Exploring a nanobody interface with an iron-sulfur cluster assembly protein

The target is a bacterial iron-sulfur cluster assembly accessory protein: MGNQTLHITESAKSRISLMREKKDDPSLNLRVTVNGGGCAGYEIELAFDNAVSKEDTVFEGCVVTDDISLDLIKDSKIDFVTSTMGEEFKVLNPNAVSQCGCGTSFSL

The starting nanobody, numbered sequentially rather than by an antibody scheme, is: QVQLVESGGGLVRTGGSLRLSCAASGSGLRAVRHKWYRQAPGLQREWIATIYFSGDTDYASSVEGRFTGSRENEETVYLYLNNLEPEDTAVYYCEVFDLFNRQYYWGQGTQVTVSS

This is the structural model for those sequences.
Amino acid sequence: MGNQTLHITESAKSRISLMREKKDDPSLNLRVTVNGGGCAGYEIELAFDNAVSKEDTVFEGCVVTDDISLDLIKDSKIDFVTSTMGEEFKVLNPNAVSQCGCGTSFSL
Amino acid sequence: QVQLVESGGGLVRTGGSLRLSCAASGSGLRAVRHKWYRQAPGLQREWIATIYFSGDTDYASSVEGRFTGSRENEETVYLYLNNLEPEDTAVYYCEVFDLFNRQYYWGQGTQVTVSS
């Protein structure tokens, strides 16, 4: 039981702020959820919502995850990257043994 | 269908030891957190240990230092009960959280009886 945290990059924060403006909802957070499945056994689901329940932790005022998901992605970096293939949020999990090339599936 | 089975209980003398097992069977479950509880006759069910996916553990103060939880793999965890006292007599239950359907599952329990 160590401290569980997420590192949110300035790029990700800026993108979340933009989404809040586009949706006219200053309470939106990027929700990070881990589900079973995907090519590597665990799959990241990213969504914007404004709900926060008692099982949730909000990081840096803009990223939310539930305590089960946090256990699996602790110490991850949440980034927003731009490439020739497009723009996307990425979750970089230092505890992952492997990750699918799209960045949405990982093994532990 | 997920089935969760505790085993390893039995009758043991004061000061003795047992190893309890909690195993999933017949499933494709993605288990990520296990908890051990116990219930003595006439008492409420008491949380005693949590075994995280990583293998990290937390314990209730009533058992810390005597009981040790461990994870063998995603499907199987153990609870080692040492220096048992008559007050440890109870049915021991395992709870698991399955990430595929995000549901909790419980076993039927295993009886531990500690004699003087």

All structures and binding outcomes here are computed predictions, not measurements.

Round 1. Do the binder substitutions R33K and F53Y raise, lower or preserve binding?

Result: They raise predicted binding, and this design becomes the baseline for further substitutions. In CDR1, K33 keeps the salt bridge to target D67 and the packing on I68, but drops the bridge to D71. In CDR2, Y53 leaves target Y42 while staying against L72 and L108. The backbones of binder Y53 and S54 now hydrogen-bond to target D71, and binder Y52 bonds to target D67. This network may outweigh the losses, though neither substitution is tested alone.

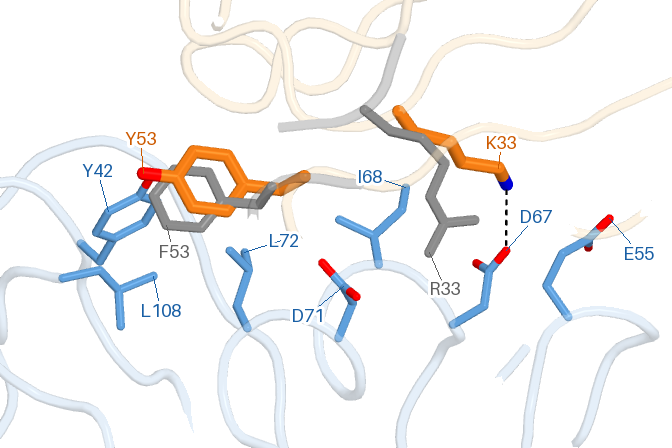
R33K and F53Y near target D67, D71 and L72, with old side chains gray, new ones orange and target residues blue. Throughout, dashed lines are the polar contacts of just the one model drawn; only those that persist from model to model count as bonds in the text.

Round 2. What happens to binding when the binder carries V32M and Y104G?

Result: Predicted binding deteriorates, so the baseline stays. In CDR1, V32 only grazes target Y42 and I68, whereas M32 rests against I68. Position 104 in CDR3 has no lasting contact either way. The contacts do not explain the decline.

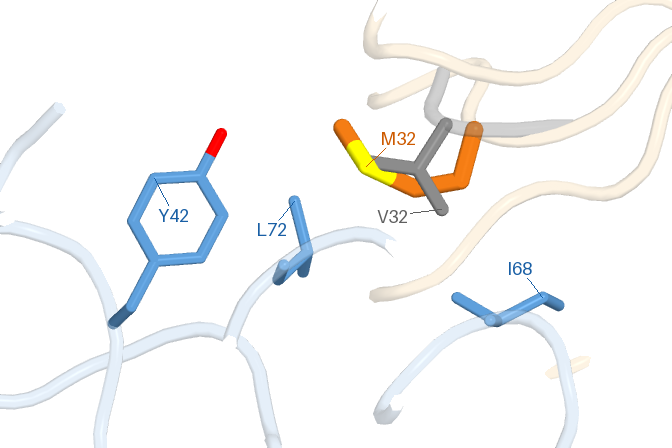
V32M beside target Y42, I68 and L72.

Round 3. How would you characterise the effect of T57I and F100H?

Result: Neutral, with modelled binding about the same, and neither is kept. T57 in CDR2 and F100 in CDR3 merely brush target M1 and G36, respectively, so losing those contacts plausibly costs little.

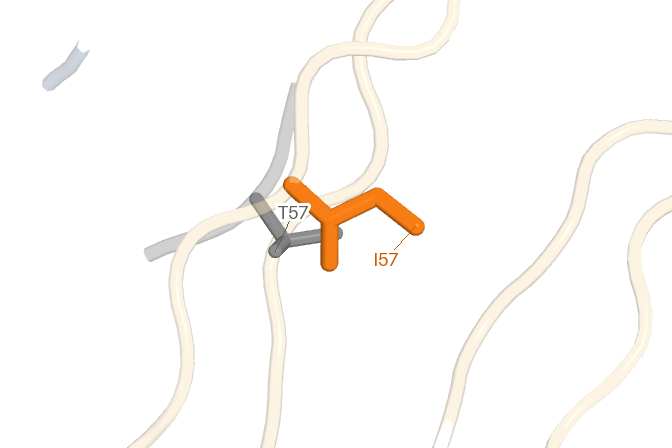
T57I, with no target residue close enough to draw.

Round 4. With L99I and Y104G, would the complex be more or less stable?

Result: More stable in the prediction, and both join the baseline. In CDR3, I99 stays against target V34, N35 and Y42 but gives up packing and a backbone hydrogen bond with G36, where binder F100 now settles. G104 makes no steady contact. Isoleucine's branching may suit these target strands, but its contribution is not isolated.

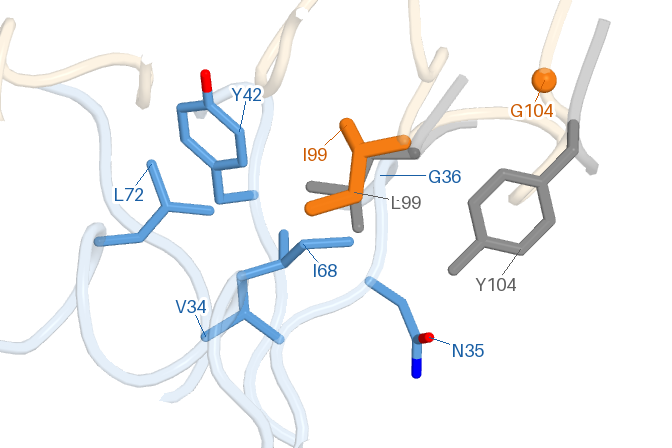
L99I and Y104G, with target V34, N35, G36 and Y42.

Round 5. Do V32M and F97I raise, lower or preserve binding?

Result: They lower predicted binding and are dropped. M32 touches target I68 and L72, as valine does. In CDR3, the smaller I97 hardly reaches target I68, while binder R102 gains a hydrogen bond to target S69. These mixed changes leave the cause unclear.

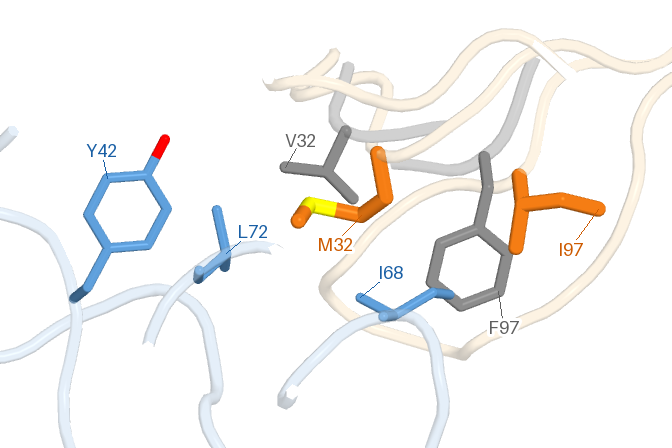
V32M and F97I near target Y42, I68 and L72.

Round 6. What happens to binding with V32M and T57I?

Result: Computed binding deteriorates sharply, and the baseline stands. M32 loses valine's packing on target L72 and only skims I68, while position 57 still brushes target M1. The longer methionine may fit poorly against this helix.

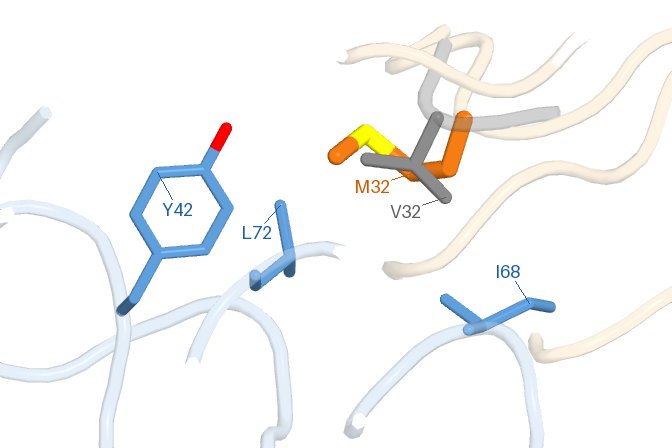
V32M with target Y42, I68 and L72.

Round 7. What is the effect of V32M with Y53F?

Result: Strongly unfavourable for predicted binding, so neither is kept. M32 trades target I68 for Y42, which binder I99 no longer touches. F53 retains its backbone bond to target D71 but leaves L72 and L108, suggesting a looser hydrophobic fit.

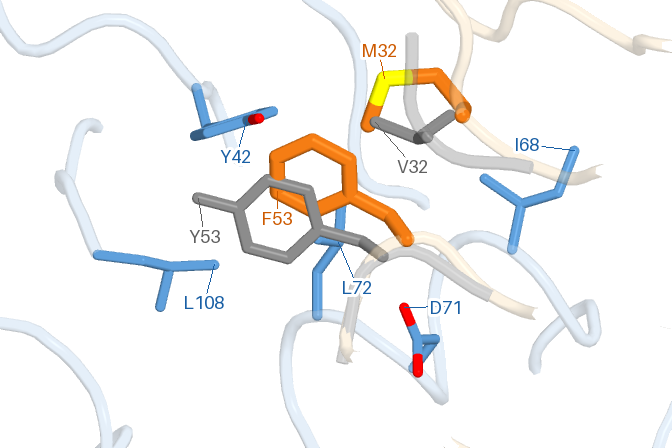
V32M and Y53F among target Y42, I68, L72 and L108.

Round 8. Would S54Y and F97Y make the complex more or less stable?

Result: Much less stable in the model, and both are discarded. The small S54 hydrogen-bonds to target D71 and K74, whereas Y54 reaches L72 and N95 instead. Binder Y52 and D56 also lose their bonds to target D67 and Q4, while Y97 keeps the contact with target I68. Bulk at position 54 may disrupt the polar network.

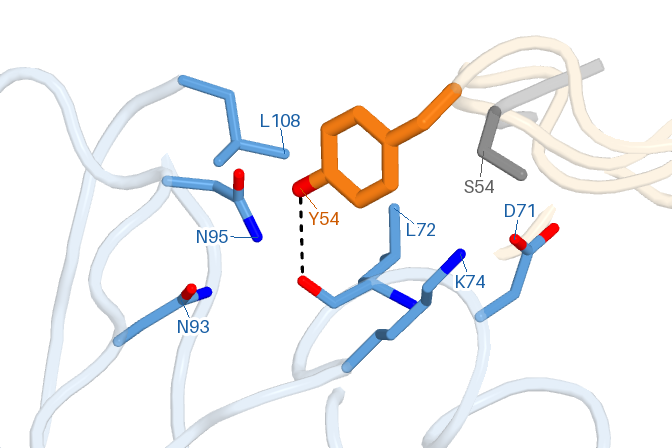
S54Y near target D71, L72, K74 and N95.

Round 9. Do Y53A and S54Y raise, lower or preserve binding?

Result: They greatly lower predicted binding and are not retained. A53 keeps its backbone bond but has no ring to cover target L72 and L108. Y54 covers both, yet serine's hydrogen bonds vanish again, as does binder Y52's bond to target D67. Replacement packing apparently cannot compensate.

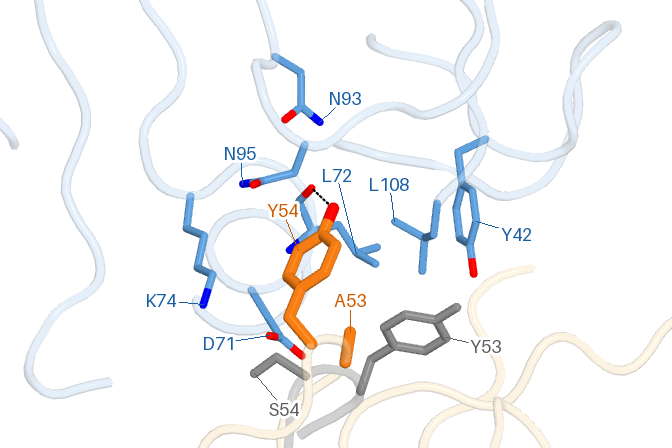
Y53A and S54Y near target D71, L72, K74 and L108.

Round 10. What happens when the binder carries R30I and F97W?

Result: Binding is expected to deteriorate greatly, so the baseline holds. I30 in CDR1 still meets target Y42, and W97 still meets target I68. However, binder R102 loses its salt bridge to target D66 and its hydrogen bond to the V34 backbone, a plausible indirect cost.

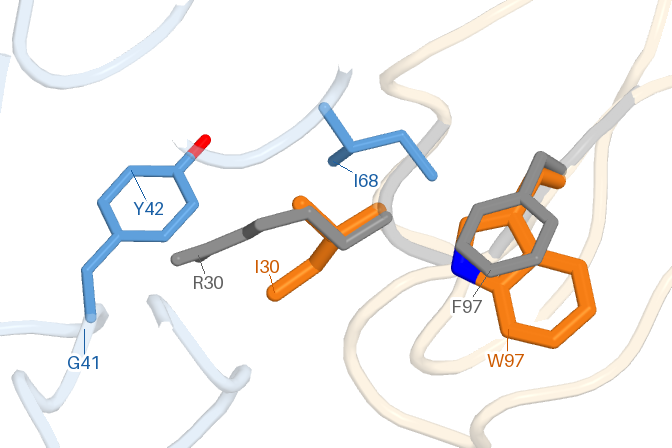
R30I and F97W with target G41, Y42 and I68.

Round 11. How would you characterise the effect of Y53R and D56H?

Result: Strongly unfavourable in the prediction, and both are dropped. The pair removes a ring lying against target L72 and L108, and a CDR2 carboxylate that bonds to target Q4 and K74. Those losses may matter, but the variant cannot be placed reliably, so its contacts are unknown.

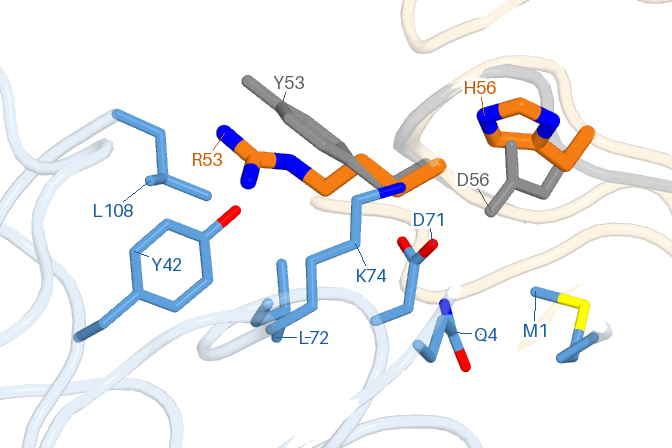
Y53R and D56H laid onto the earlier design's pose, near target Q4, L72, K74 and L108.

Round 12. With T57I and F97I, would the complex be more or less stable?

Result: More stable as modelled, making this the new baseline. I57 has no steady contact, I97 only grazes target I68, and binder I99 leaves target V34. As in round 5, binder R102 gains a bond to target S69, perhaps because a smaller residue 97 leaves it room. Both substitutions fare poorly alongside V32M, which casts suspicion on methionine.

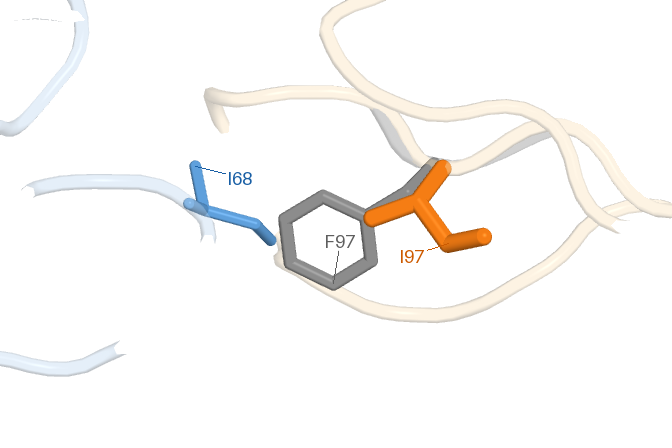
F97I beside target I68.

Round 13. Do R30E and I97W raise, lower or preserve binding?

Result: They lower computed binding steeply and are discarded. E30 bonds to the target backbone at G37 instead of G41 and leaves Y42. W97 restores packing on target I68, but binder R102 again loses target D66 and V34, despite gaining N35. Both tryptophan variants share this loss, suggesting that the large ring displaces R102.

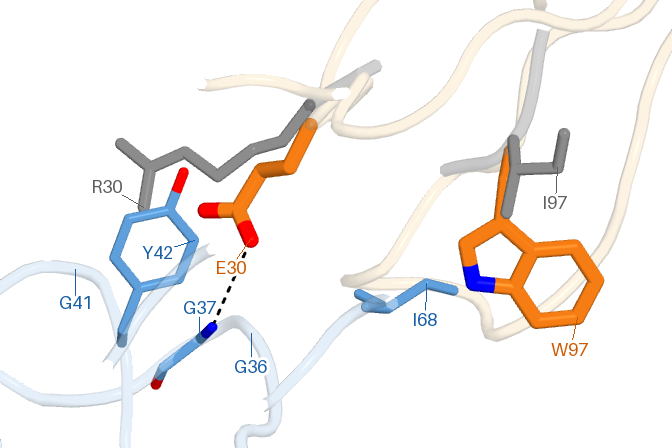
R30E and I97W near target G37, G41, Y42 and I68.

Round 14. What happens when the current baseline carries V32M and Y53F?

Result: Predicted binding again deteriorates sharply, and neither is kept. M32 has no lasting contact, while F53 loses target L108 and the backbone bond to D71. The details differ from round 7, but the hold on the helix again appears looser.

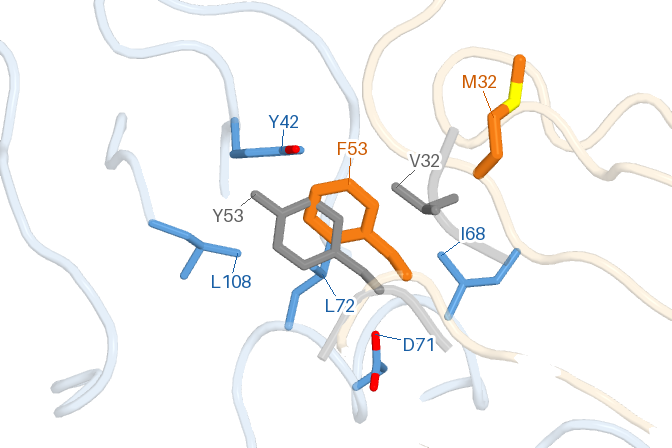
V32M and Y53F with target I68, D71, L72 and L108.

Round 15. What is the effect of Y52R with Y53F?

Result: Unfavourable, as modelled binding suffers greatly, so the baseline stays. R52 gains a salt bridge to target D71 but abandons D67. Binder residues 53 and 54 lose their hydrogen bonds to target D71, and binder K33 leaves target I68. The new charge pair seems a poor exchange for that network.

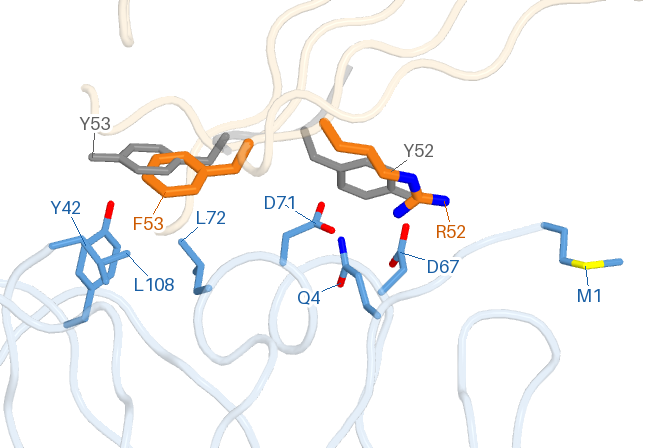
Y52R and Y53F near target D67, D71, L72 and L108.

Round 16. Would V32M and D98S make the complex more or less stable?

Result: Far less stable in the prediction, and both are dropped. M32 adds contacts with target Y42 and L72, and position 98 in CDR3 has no steady contact before or after. The contacts do not account for this outcome.

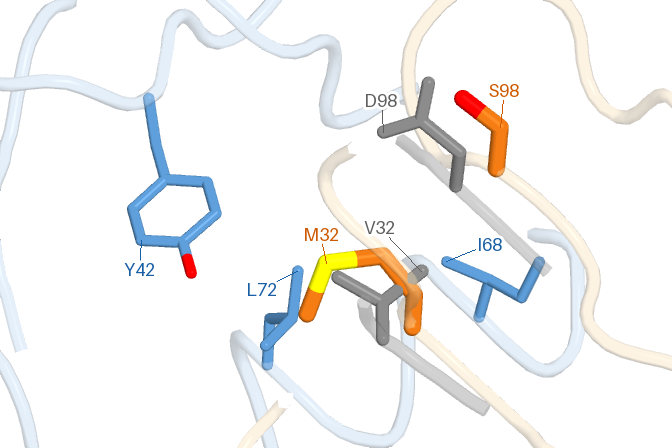
V32M and D98S, with target Y42, I68 and L72.

Round 17. Do I99R and F100W raise, lower or preserve binding?

Result: They greatly lower expected binding and are not kept. In the baseline, I99 lies against target N35, G36 and Y42, with binder F100 also on G36. Added charge and bulk may not fit there, although the variant's placement is too uncertain to tell.

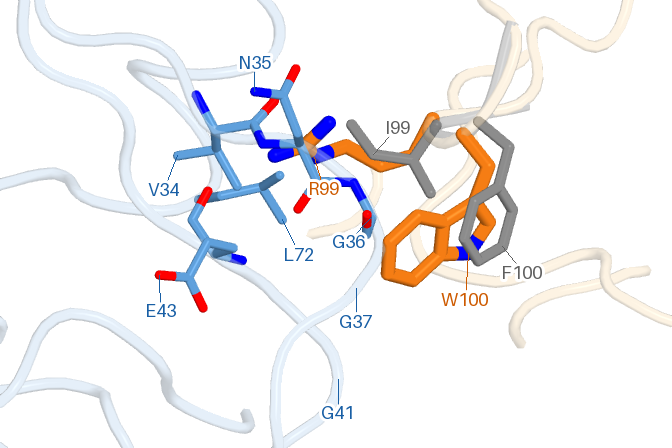
I99R and F100W laid onto the earlier design's pose, near target V34, N35 and G36.

Round 18. What happens to binding with Y52K and D58H?

Result: Predicted binding deteriorates sharply, and the baseline stands. K52 touches target D71 but loses D67, and H58 in CDR2 loses the contact with target M1. Binder S54 and D56 also lose hydrogen bonds to target K74 and Q4, suggesting that this loop's contacts depend on one another.

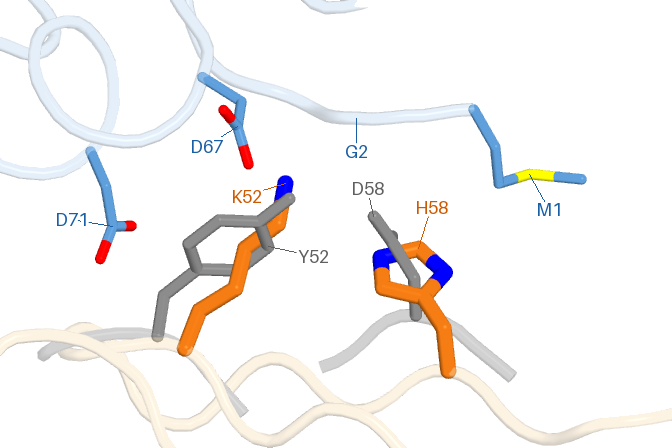
Y52K and D58H near target M1, D67 and D71.

The best design carries R33K, F53Y, T57I, F97I, L99I and Y104G. It is predicted to bind far better than the start, with moderate confidence in its modelled interface.

Its sequence is: QVQLVESGGGLVRTGGSLRLSCAASGSGLRAVKHKWYRQAPGLQREWIATIYYSGDIDYASSVEGRFTGSRENEETVYLYLNNLEPEDTAVYYCEVIDIFNRQGYWGQGTQVTVSS

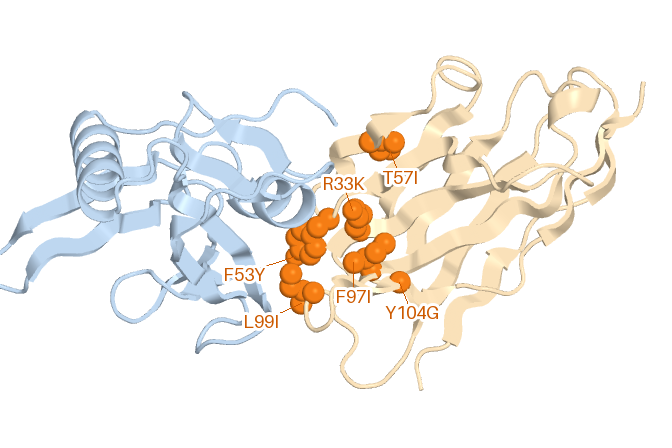
The final complex, with the target pale blue, the binder pale orange and side chains that differ from the start as orange spheres.

The predictions favour a binder that combines polar bonds with hydrophobic packing around the target's D67 to L72 helix. Binder K33 supplies a positive charge and Y52 a hydrogen bond for target D67. A small, polar S54 reaches target D71 and K74, and an acidic D56 pairs with target K74. Compact V32 rests on target I68, while the Y53 ring covers target L72 and L108.

Along the target's strands, the favoured binder places R30 on target Y42, hydrophobic I99 and F100 around target G36, and a positive R102 against target D66 and the V34 backbone. A modest side chain at binder position 97 appears to suit that arrangement.

The predictions disfavour binders with methionine at 32, a positive charge at 52, replacements for tyrosine at 53, tyrosine at 54 or tryptophan at 97, although each lesson is inferred from paired substitutions. Overall, they favour preserving the polar network over adding bulk for extra contact.